A phenylalanine on one of the target's helices lay at the centre of the binding site, with other aromatic residues nearby and charged residues around the rim. The target was a pentatricopeptide repeat-containing protein from the seagrass Zostera marina, and the binder was an antibody Fv. All structures and outcomes were computed, and none was measured experimentally.

Target sequence: MPKDNVVSWNVIISGYVSNGVYFKAIDIFWRMRDSGVQPDIISFASILSACSQFTVLEQGREIHSYISNHKLESSEVIMGALLDMYAKCGAVEEARHVFYRLQVRDIVSWTSMIMAYRVQVCNLWSSRTNAREYLHYLGVSA

Starting antibody: VH: EVQLVQSGAEVKKPGESLKISCKASGYISRNDVIGWVRQMPGKGLEWMGIIFLYYSETRYSPSFQGQVTISADKSISTAYLQWSSLKASDTAMYYCARFSPESLSFQYWGQGTLVTVSS VL: DIQMTQSPSSLSASVGDRVTITCQASQDVYNYLNWYQQKPGKAPKLLIYDGSSLHTGVPSRFSGSGSGTDFTLTISSLQPEDIATYYCQQSYDQTAFTFGQGTKVEIK

This is the structural model for those sequences.
Amino acid sequence: MPKDNVVSWNVIISGYVSNGVYFKAIDIFWRMRDSGVQPDIISFASILSACSQFTVLEQGREIHSYISNHKLESSEVIMGALLDMYAKCGAVEEARHVFYRLQVRDIVSWTSMIMAYRVQVCNLWSSRTNAREYLHYLGVSA
Amino acid sequence: EVQLVQSGAEVKKPGESLKISCKASGYISRNDVIGWVRQMPGKGLEWMGIIFLYYSETRYSPSFQGQVTISADKSISTAYLQWSSLKASDTAMYYCARFSPESLSFQYWGQGTLVTVSS
Amino acid sequence: DIQMTQSPSSLSASVGDRVTITCQASQDVYNYLNWYQQKPGKAPKLLIYDGSSLHTGVPSRFSGSGSGTDFTLTISSLQPEDIATYYCQQSYDQTAFTFGQGTKVEIK
Repeated sequence: MPKDNVVSWNVIISGYVSNGVYFKAIDIFWRMRDSGVQPDIISFASILSACSQFTVLEQGREIHSYISNHKLESSEVIMGALLDMYAKCGAVEEARHVFYRLQVRDIVSWTSMIMAYRVQVCNLWSSRTNAREYLHYLGVSA
Repeated sequence: EVQLVQSGAEVKKPGESLKISCKASGYISRNDVIGWVRQMPGKGLEWMGIIFLYYSETRYSPSFQGQVTISADKSISTAYLQWSSLKASDTAMYYCARFSPESLSFQYWGQGTLVTVSS
Repeated sequence: DIQMTQSPSSLSASVGDRVTITCQASQDVYNYLNWYQQKPGKAPKLLIYDGSSLHTGVPSRFSGSGSGTDFTLTISSLQPEDIATYYCQQSYDQTAFTFGQGTKVEIK
């Protein structure tokens, strides 16, 4: 019988995330859930790290919804991972909402928020937005 | 059994728009992925991007970012590849293929859609 | 992007010959290397994944070996139906999958 506990699954997921093999990490996470093994805090932190580094926002949103439905939003580890994921994906509004719900806003959480704004700016630039449109988005030249 | 059925060949003029399709059968996994691959006449294979069909979430090759749009309609298990303004250099065979996260490979391929862009 | 270089660009061999095609990556791709066969006028077909794993339904005369930067596809006894172009493809860099330029195999 394959391992029937979350620790064994987490070792595999974390291994793929550390090695940048995000397709496998994401696949293994959902296989764990489908096999009836419940994700824990480490599972969610690992998979949110994968979503963050692979910048797959919609998948990160589904993971956030799952976290909320299981009432795990009191975990500062999970909330920090959510903030990092939204920030790396340029989802500034979601990042800000998570940021102000943190119990402790340390240097890492402030750095994540700065990153969120920086990524949003880069995304607008790479979408072939000309300089004028970009400045209007930032509210610079009223 | 997984089948990928692509839309038929297209003959277009420069500047025209085009949207070609790839319909997957038996496909409902949130982790299943469709990729698009270009093959210019007499040339090799070039990966263009992928889409997670369930999420309609797209990842582009750096070489094709901003050049094409990949999208999906998950209600009919269909992925799309789309140009807003075709160029003669877009003349090529375009394949869709199912990417397997388990094997990290393109396991099943559509039959291809030939796009010809000429004045 | 990781450059994938195949050798040779083309070859001709007799039926029954052992055929070897090499693929070199510009950086370590570990075992995340696939081989595809494309027969004339047809879509590509997966042969080998993970460097050496044979895809379902692929004849056992095909084998893959190597890891890191140097990989080999071997056809132990070339058959007439093996006339095709063969491509390697790395899946290590998941932001930019890349294919080799292809190796065309013909019968003498």

Numbering is sequential along each chain. H: and L: mark the antibody's heavy and light chains, and target residues carry no prefix. Each design was made from, and compared with, the best so far, called the baseline.

## Design 1: H:52 and H:55

The first changes, both in CDR-H2, were F to Y at position H:52 and Y to F at position H:55. H:F52 had rested against F23, F54 and Q59, while H:Y55 lay along E58, Q59 and E62, hydrogen-bonding to E62. Predicted affinity was higher, and this became the baseline. H:Y52 kept F23 and Q59, while H:F55 lost the hydrogen bond but reached W30, possibly a useful aromatic contact.

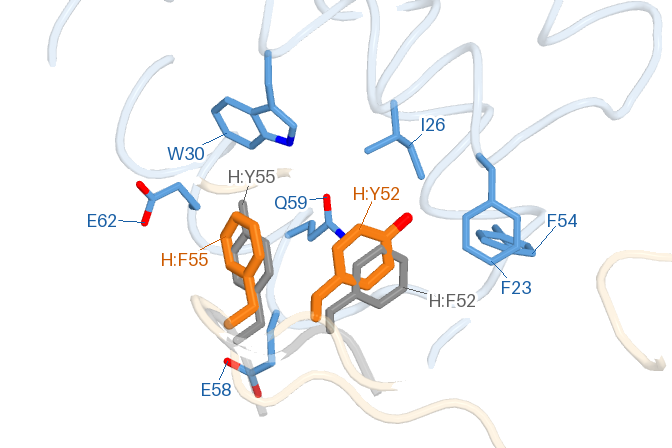
Y to F at H:55 and F to Y at H:52 near F23, W30 and E62, with old side chains gray, new ones orange and target residues blue. Each close-up shows one of several predicted models, with close polar atoms joined by dashes; some don't hold up in repeat predictions, and the text doesn't count them.

## Design 2: H:31, H:33 and L:95

This design combined N to T at position H:31, V to L at position H:33 and T to Y at position L:95. H:N31 had hydrogen-bonded to D27; the other two had no steady contact in the baseline. It was expected to be a stronger binder, and all three changes were kept. H:T31 retained the bond and added W30, H:L33 reached F23, and L:Y95 met Y22 and F54 while bonding to the Q53 backbone. Filling unused space probably helped, outweighing a lost salt bridge between H:E102 and R31.

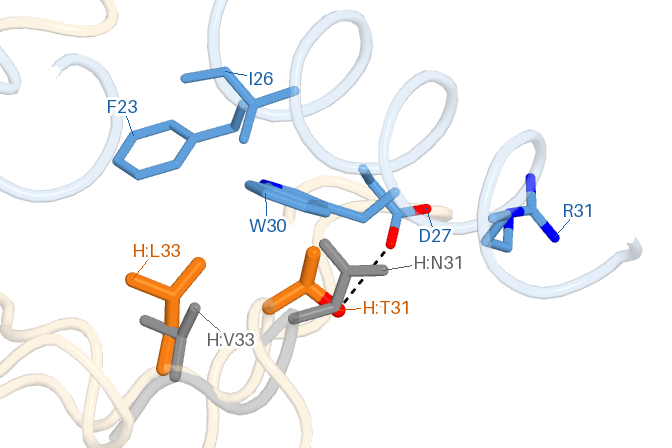
N to T at H:31 and V to L at H:33, with F23, D27 and W30.

## Design 3: H:30, H:31 and L:95

Next came R to M at position H:30, T to K at position H:31 and Y to K at position L:95. H:R30 had lain against W30 and formed a salt bridge with E62; H:T31 held D27 and W30, and L:Y95 held Y22, Q53 and F54. The result was inferior by the score. H:M30 only grazed R33, H:K31 traded D27 for a salt bridge with D34 close to the like-charged R33, and L:K95 lost Y22. The forfeited polar bonds to E62 and D27 were plausible causes.

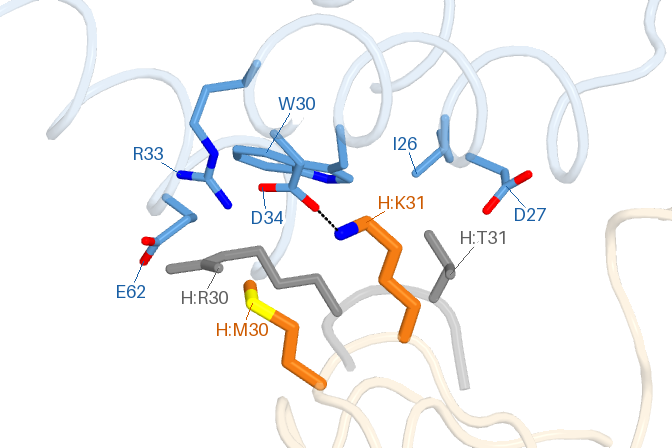
T to K at H:31 and R to M at H:30, with D27, W30, R33, D34 and E62.

## Design 4: L:95 and L:97

In CDR-L3, Y to F at position L:95 accompanied F to Y at position L:97. The old tyrosine had contacted Y22, F54 and the Q53 backbone, and the old phenylalanine F23. By the model, this design was far less likely to bind. L:F95 kept only F54, while L:Y97 still touched F23. Losing the Q53 bond and placing a hydroxyl in nonpolar surroundings may both have been costly.

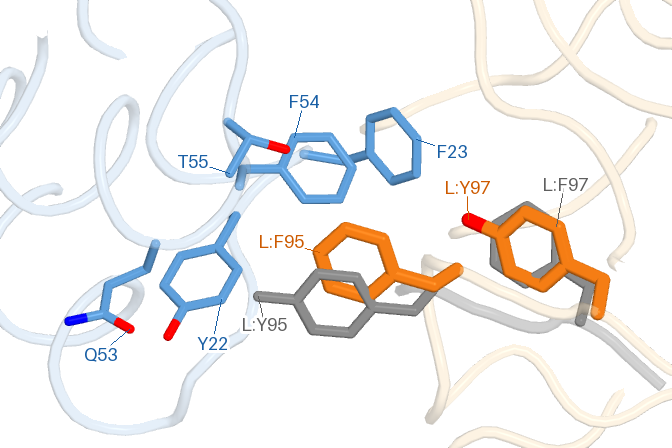
Y to F at L:95 and F to Y at L:97, with Y22, F23, Q53 and F54.

## Design 5: H:30, H:54 and L:97

The changes were R to Y at position H:30, Y to R at position H:54 and F to H at position L:97. H:R30 had engaged W30 and E62, H:Y54 had merely brushed E62, and L:F97 had touched F23. Predicted affinity was lower. Yet H:Y30 hydrogen-bonded to R33 and E62, H:R54 formed a salt bridge with E62, and L:H97 stayed against F23. The contacts offered no clear explanation, though histidine is a more polar partner for F23.

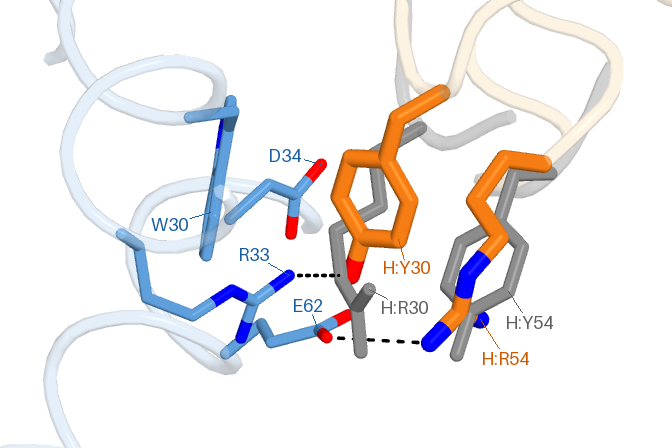
R to Y at H:30 and Y to R at H:54, with W30, R33 and E62.

## Design 6: H:30 and H:55

R to L at position H:30 was paired with F to L at position H:55. Both old residues had contacted W30 and E62, and H:F55 also E58 and Q59. A much weaker binder was expected. The model could not place the antibody reliably, perhaps because this edge of the interface lost a charge and a ring together.

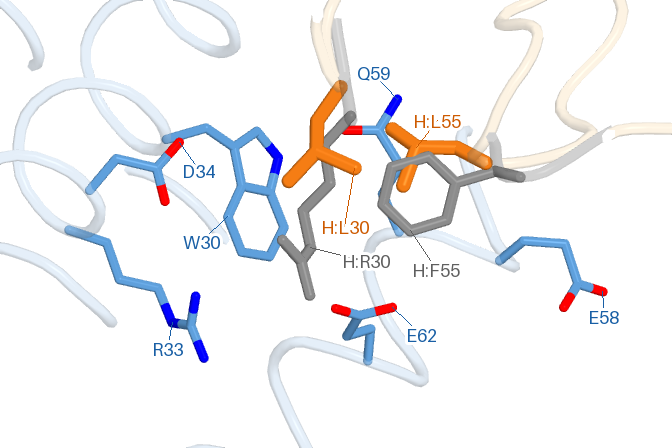
F to L at H:55 and R to L at H:30, laid onto the baseline pose near W30 and E62.

## Design 7: H:50 and H:104

I to Y at position H:50 altered a neighbour of F23, and L to I at position H:104 a neighbour of K24. The design was far inferior by the score. Its binding position was too uncertain for contacts to be read, but a bulky tyrosine might have crowded F23, or isoleucine's earlier branching might have fitted CDR-H3 poorly.

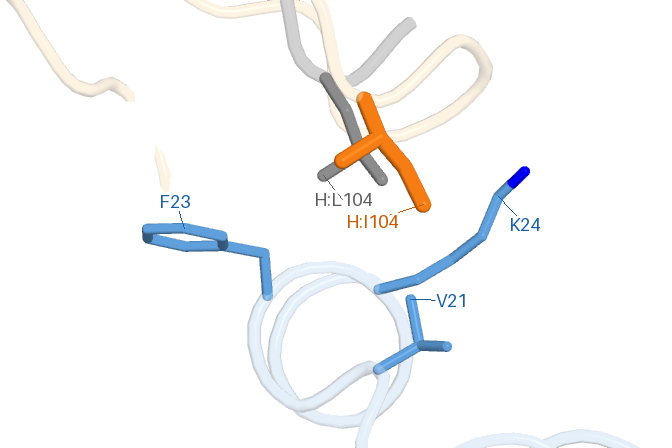
L to I at H:104, with V21, F23 and K24.

## Design 8: H:101 and L:32

This design carried P to E at position H:101, which had touched F23 and D27, and Y to L at position L:32, which had touched V21. Predicted affinity fell sharply, and no dependable arrangement of the complex emerged. Glutamate could have been repelled by D27 while also removing proline's restraint on the loop, although the lost tyrosine may have mattered too.

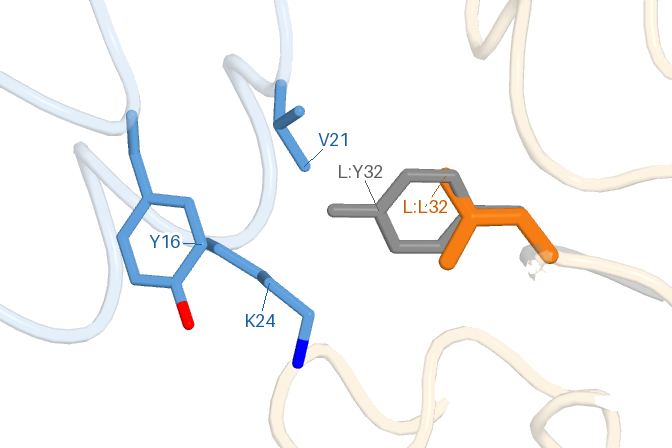
Y to L at L:32, laid onto the baseline pose near Y16, V21 and K24.

## Design 9: H:57 and L:92

E to D at position H:57 was combined with Y to R at position L:92. H:E57 had lain against V56 and E58 and hydrogen-bonded to the backbone of L57, E58 and Q59, whereas L:Y92 scarcely reached N19. The model made this design more likely to bind, and it became the baseline. H:D57 preserved those contacts, L:R92 bonded to the N19 backbone, and H:R30 gained a salt bridge with D34. The added bonds, or a shorter and less flexible acid, could have accounted for the gain.

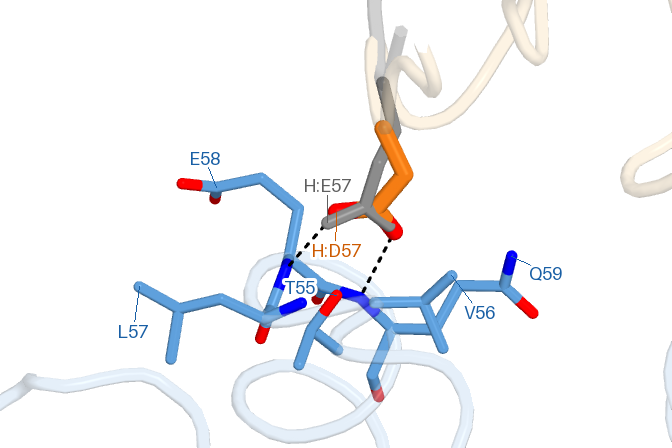
E to D at H:57, with V56, L57, E58 and Q59.

## Design 10: H:30, H:52 and H:57

Here the changes were R to S at position H:30, Y to W at position H:52 and D to S at position H:57. H:R30 had bridged D34 and E62, H:Y52 had touched F23 and I26, and H:D57 had held the L57 to Q59 backbone. The design was expected to be a weaker binder. H:W52 extended to F54 and V56, but both serines hardly touched the target. Extra packing apparently could not replace two polar anchors.

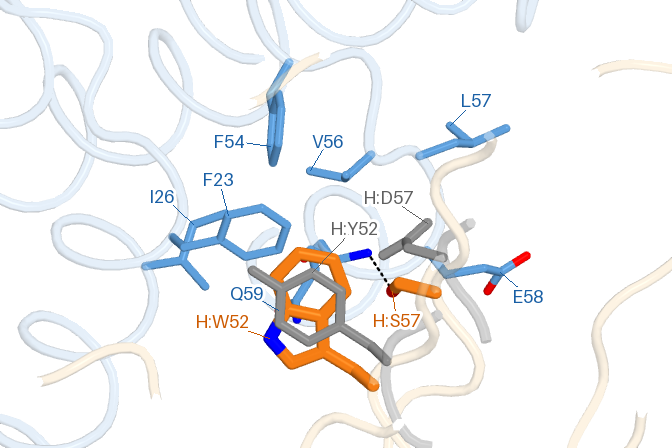
Y to W at H:52 and D to S at H:57, with F23, F54, V56 and E58.

## Design 11: H:57 and L:97

D to S at position H:57, the backbone-binding residue, now came with F to D at position L:97, beside F23. This pairing was inferior by the score. H:S57 made just a hydrogen bond to Q59, and L:D97 had no lasting contact. Serine probably could not replace a carboxylate that accepts several backbone hydrogen bonds, and aspartate offered little to an aromatic ring.

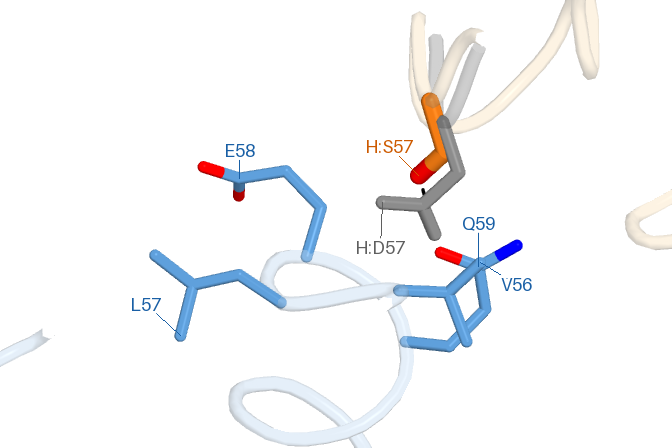
D to S at H:57, with V56, L57, E58 and Q59.

## Design 12: L:94 and L:95

Q to N at position L:94 joined Y to K at position L:95. L:Q94 had touched V21, F23 and F54 and bonded to the backbone of Y22 and F23; L:Y95 had contacted Y22, Q53 and F54. Predicted affinity was essentially unchanged, so the baseline stood. L:N94 reproduced the glutamine's contacts, and L:K95 lost Y22 but kept F54 and the Q53 bond. Backbone bonding therefore seemed more important here than a ring.

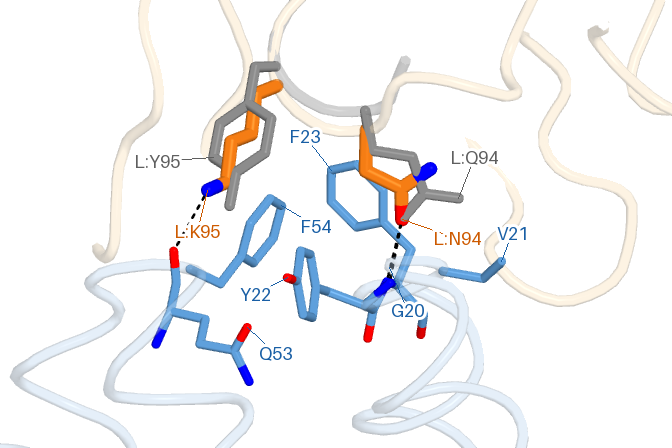
Q to N at L:94 and Y to K at L:95, with Y22, F23, Q53 and F54.

## Design 13: H:31, H:104 and L:94

The changes were T to Y at position H:31, L to V at position H:104 and Q to F at position L:94. The old residues had respectively bonded to D27, touched K24 and bonded to the backbone of Y22 and F23. Binding was far less likely, by the model, which found no trustworthy placement. Large rings may have disrupted two close polar contacts, though the shorter valine could also have contributed.

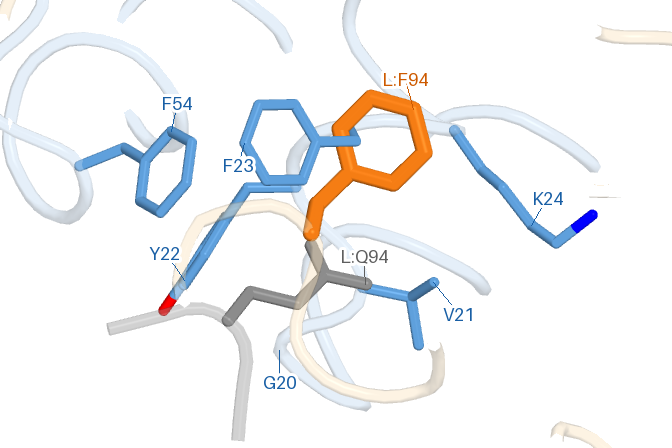
Q to F at L:94, laid onto the baseline pose near V21, Y22, F23 and F54.

## Design 14: H:31 and H:101

T to V at position H:31 and P to D at position H:101 replaced two neighbours of D27, which also touched W30 and F23, respectively. The design was expected to be a far weaker binder. H:V31 kept W30 but had no hydroxyl for D27, and both H:D101 and H:E102 now lay close to that acid. A hydrogen bond had apparently given way to charge repulsion.

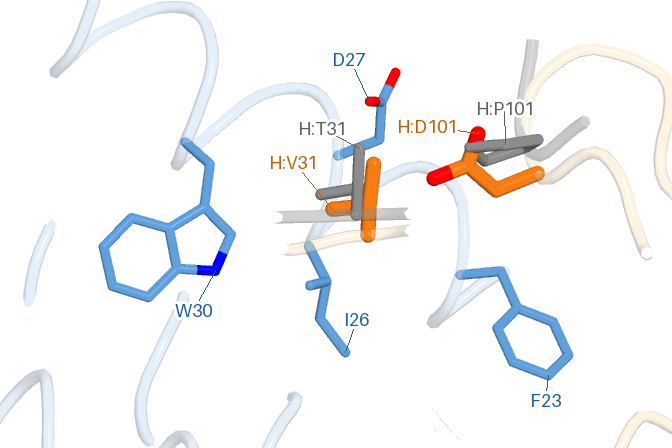
P to D at H:101 and T to V at H:31, with F23, D27 and W30.

## Design 15: H:52 and H:55

Y to F at position H:52 and F to Y at position H:55 restored the starting residues. H:Y52 had touched F23 and I26, and H:F55 had touched W30, E58, Q59 and E62. By the score the two designs were about level, and the baseline was retained. H:F52 added Q59, while H:Y55 lost W30. The advantage seen in design 1 thus seemed to depend on the surrounding residues.

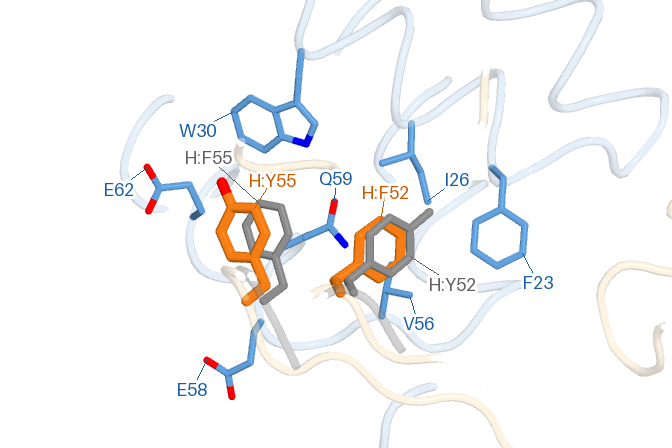
F to Y at H:55 and Y to F at H:52, with F23, I26, W30 and E62.

## Design 16: H:54 and L:97

Y to L at position H:54, which had only skimmed E62, was made with F to Y at position L:97, against F23. Predicted affinity was lower. H:L54 made no steady contact and L:Y97 still met F23, so the contacts explained little. As in design 4, the added hydroxyl may have been unwelcome, but it was never tested alone.

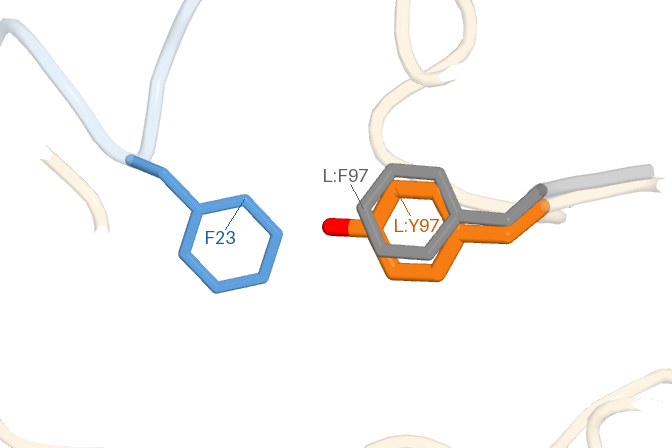
F to Y at L:97, with F23.

## What the predictions favored

Design 9 was the best overall, with a confidently modelled interface and much higher predicted affinity than the start. It carried H:T31, H:L33, H:Y52, H:F55, H:D57, L:R92 and L:Y95.

Final antibody: VH: EVQLVQSGAEVKKPGESLKISCKASGYISRTDLIGWVRQMPGKGLEWMGIIYLYFSDTRYSPSFQGQVTISADKSISTAYLQWSSLKASDTAMYYCARFSPESLSFQYWGQGTLVTVSS VL: DIQMTQSPSSLSASVGDRVTITCQASQDVYNYLNWYQQKPGKAPKLLIYDGSSLHTGVPSRFSGSGSGTDFTLTISSLQPEDIATYYCQQSRDQYAFTFGQGTKVEIK

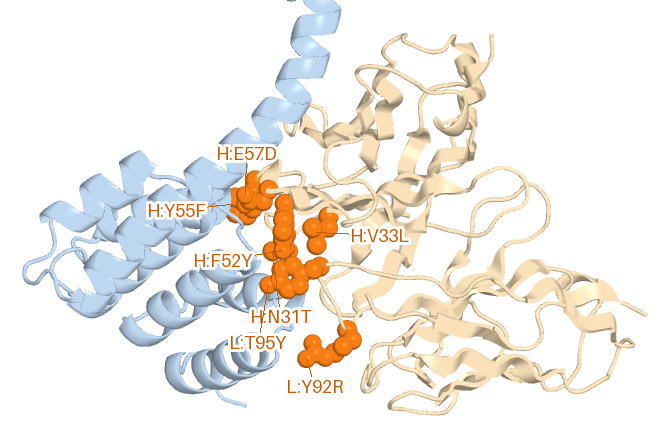
The final complex, with the target pale blue, the binder pale orange and side chains differing from the start as orange spheres.

Because changes always came in groups, preferences at single positions remained inferences. The predictions favored enclosing F23 with nonpolar and aromatic side chains: H:L33, H:I50, H:F99, H:P101, L:F97 and either F or Y at H:52. An aromatic H:55 suited the surface along E58, Q59 and E62, and H:L104 and L:Y32 covered K24 and V21.

Around this core, they favored polar groups matched to the target's backbone: a carboxylate at H:57 for L57 to Q59, an amide at L:94 for Y22 and F23, Y or K at L:95 for Q53, and arginines at H:59 and L:92 for F54 and N19. The acidic rim was best served by arginine at H:30, for D34 and E62, and a small hydrogen-bond donor at H:31, for D27. The features to avoid were acids at H:101 beside D27, polar replacements at L:97, serine at H:57, loss of H:R30, and added bulk at H:31, H:50 or L:94.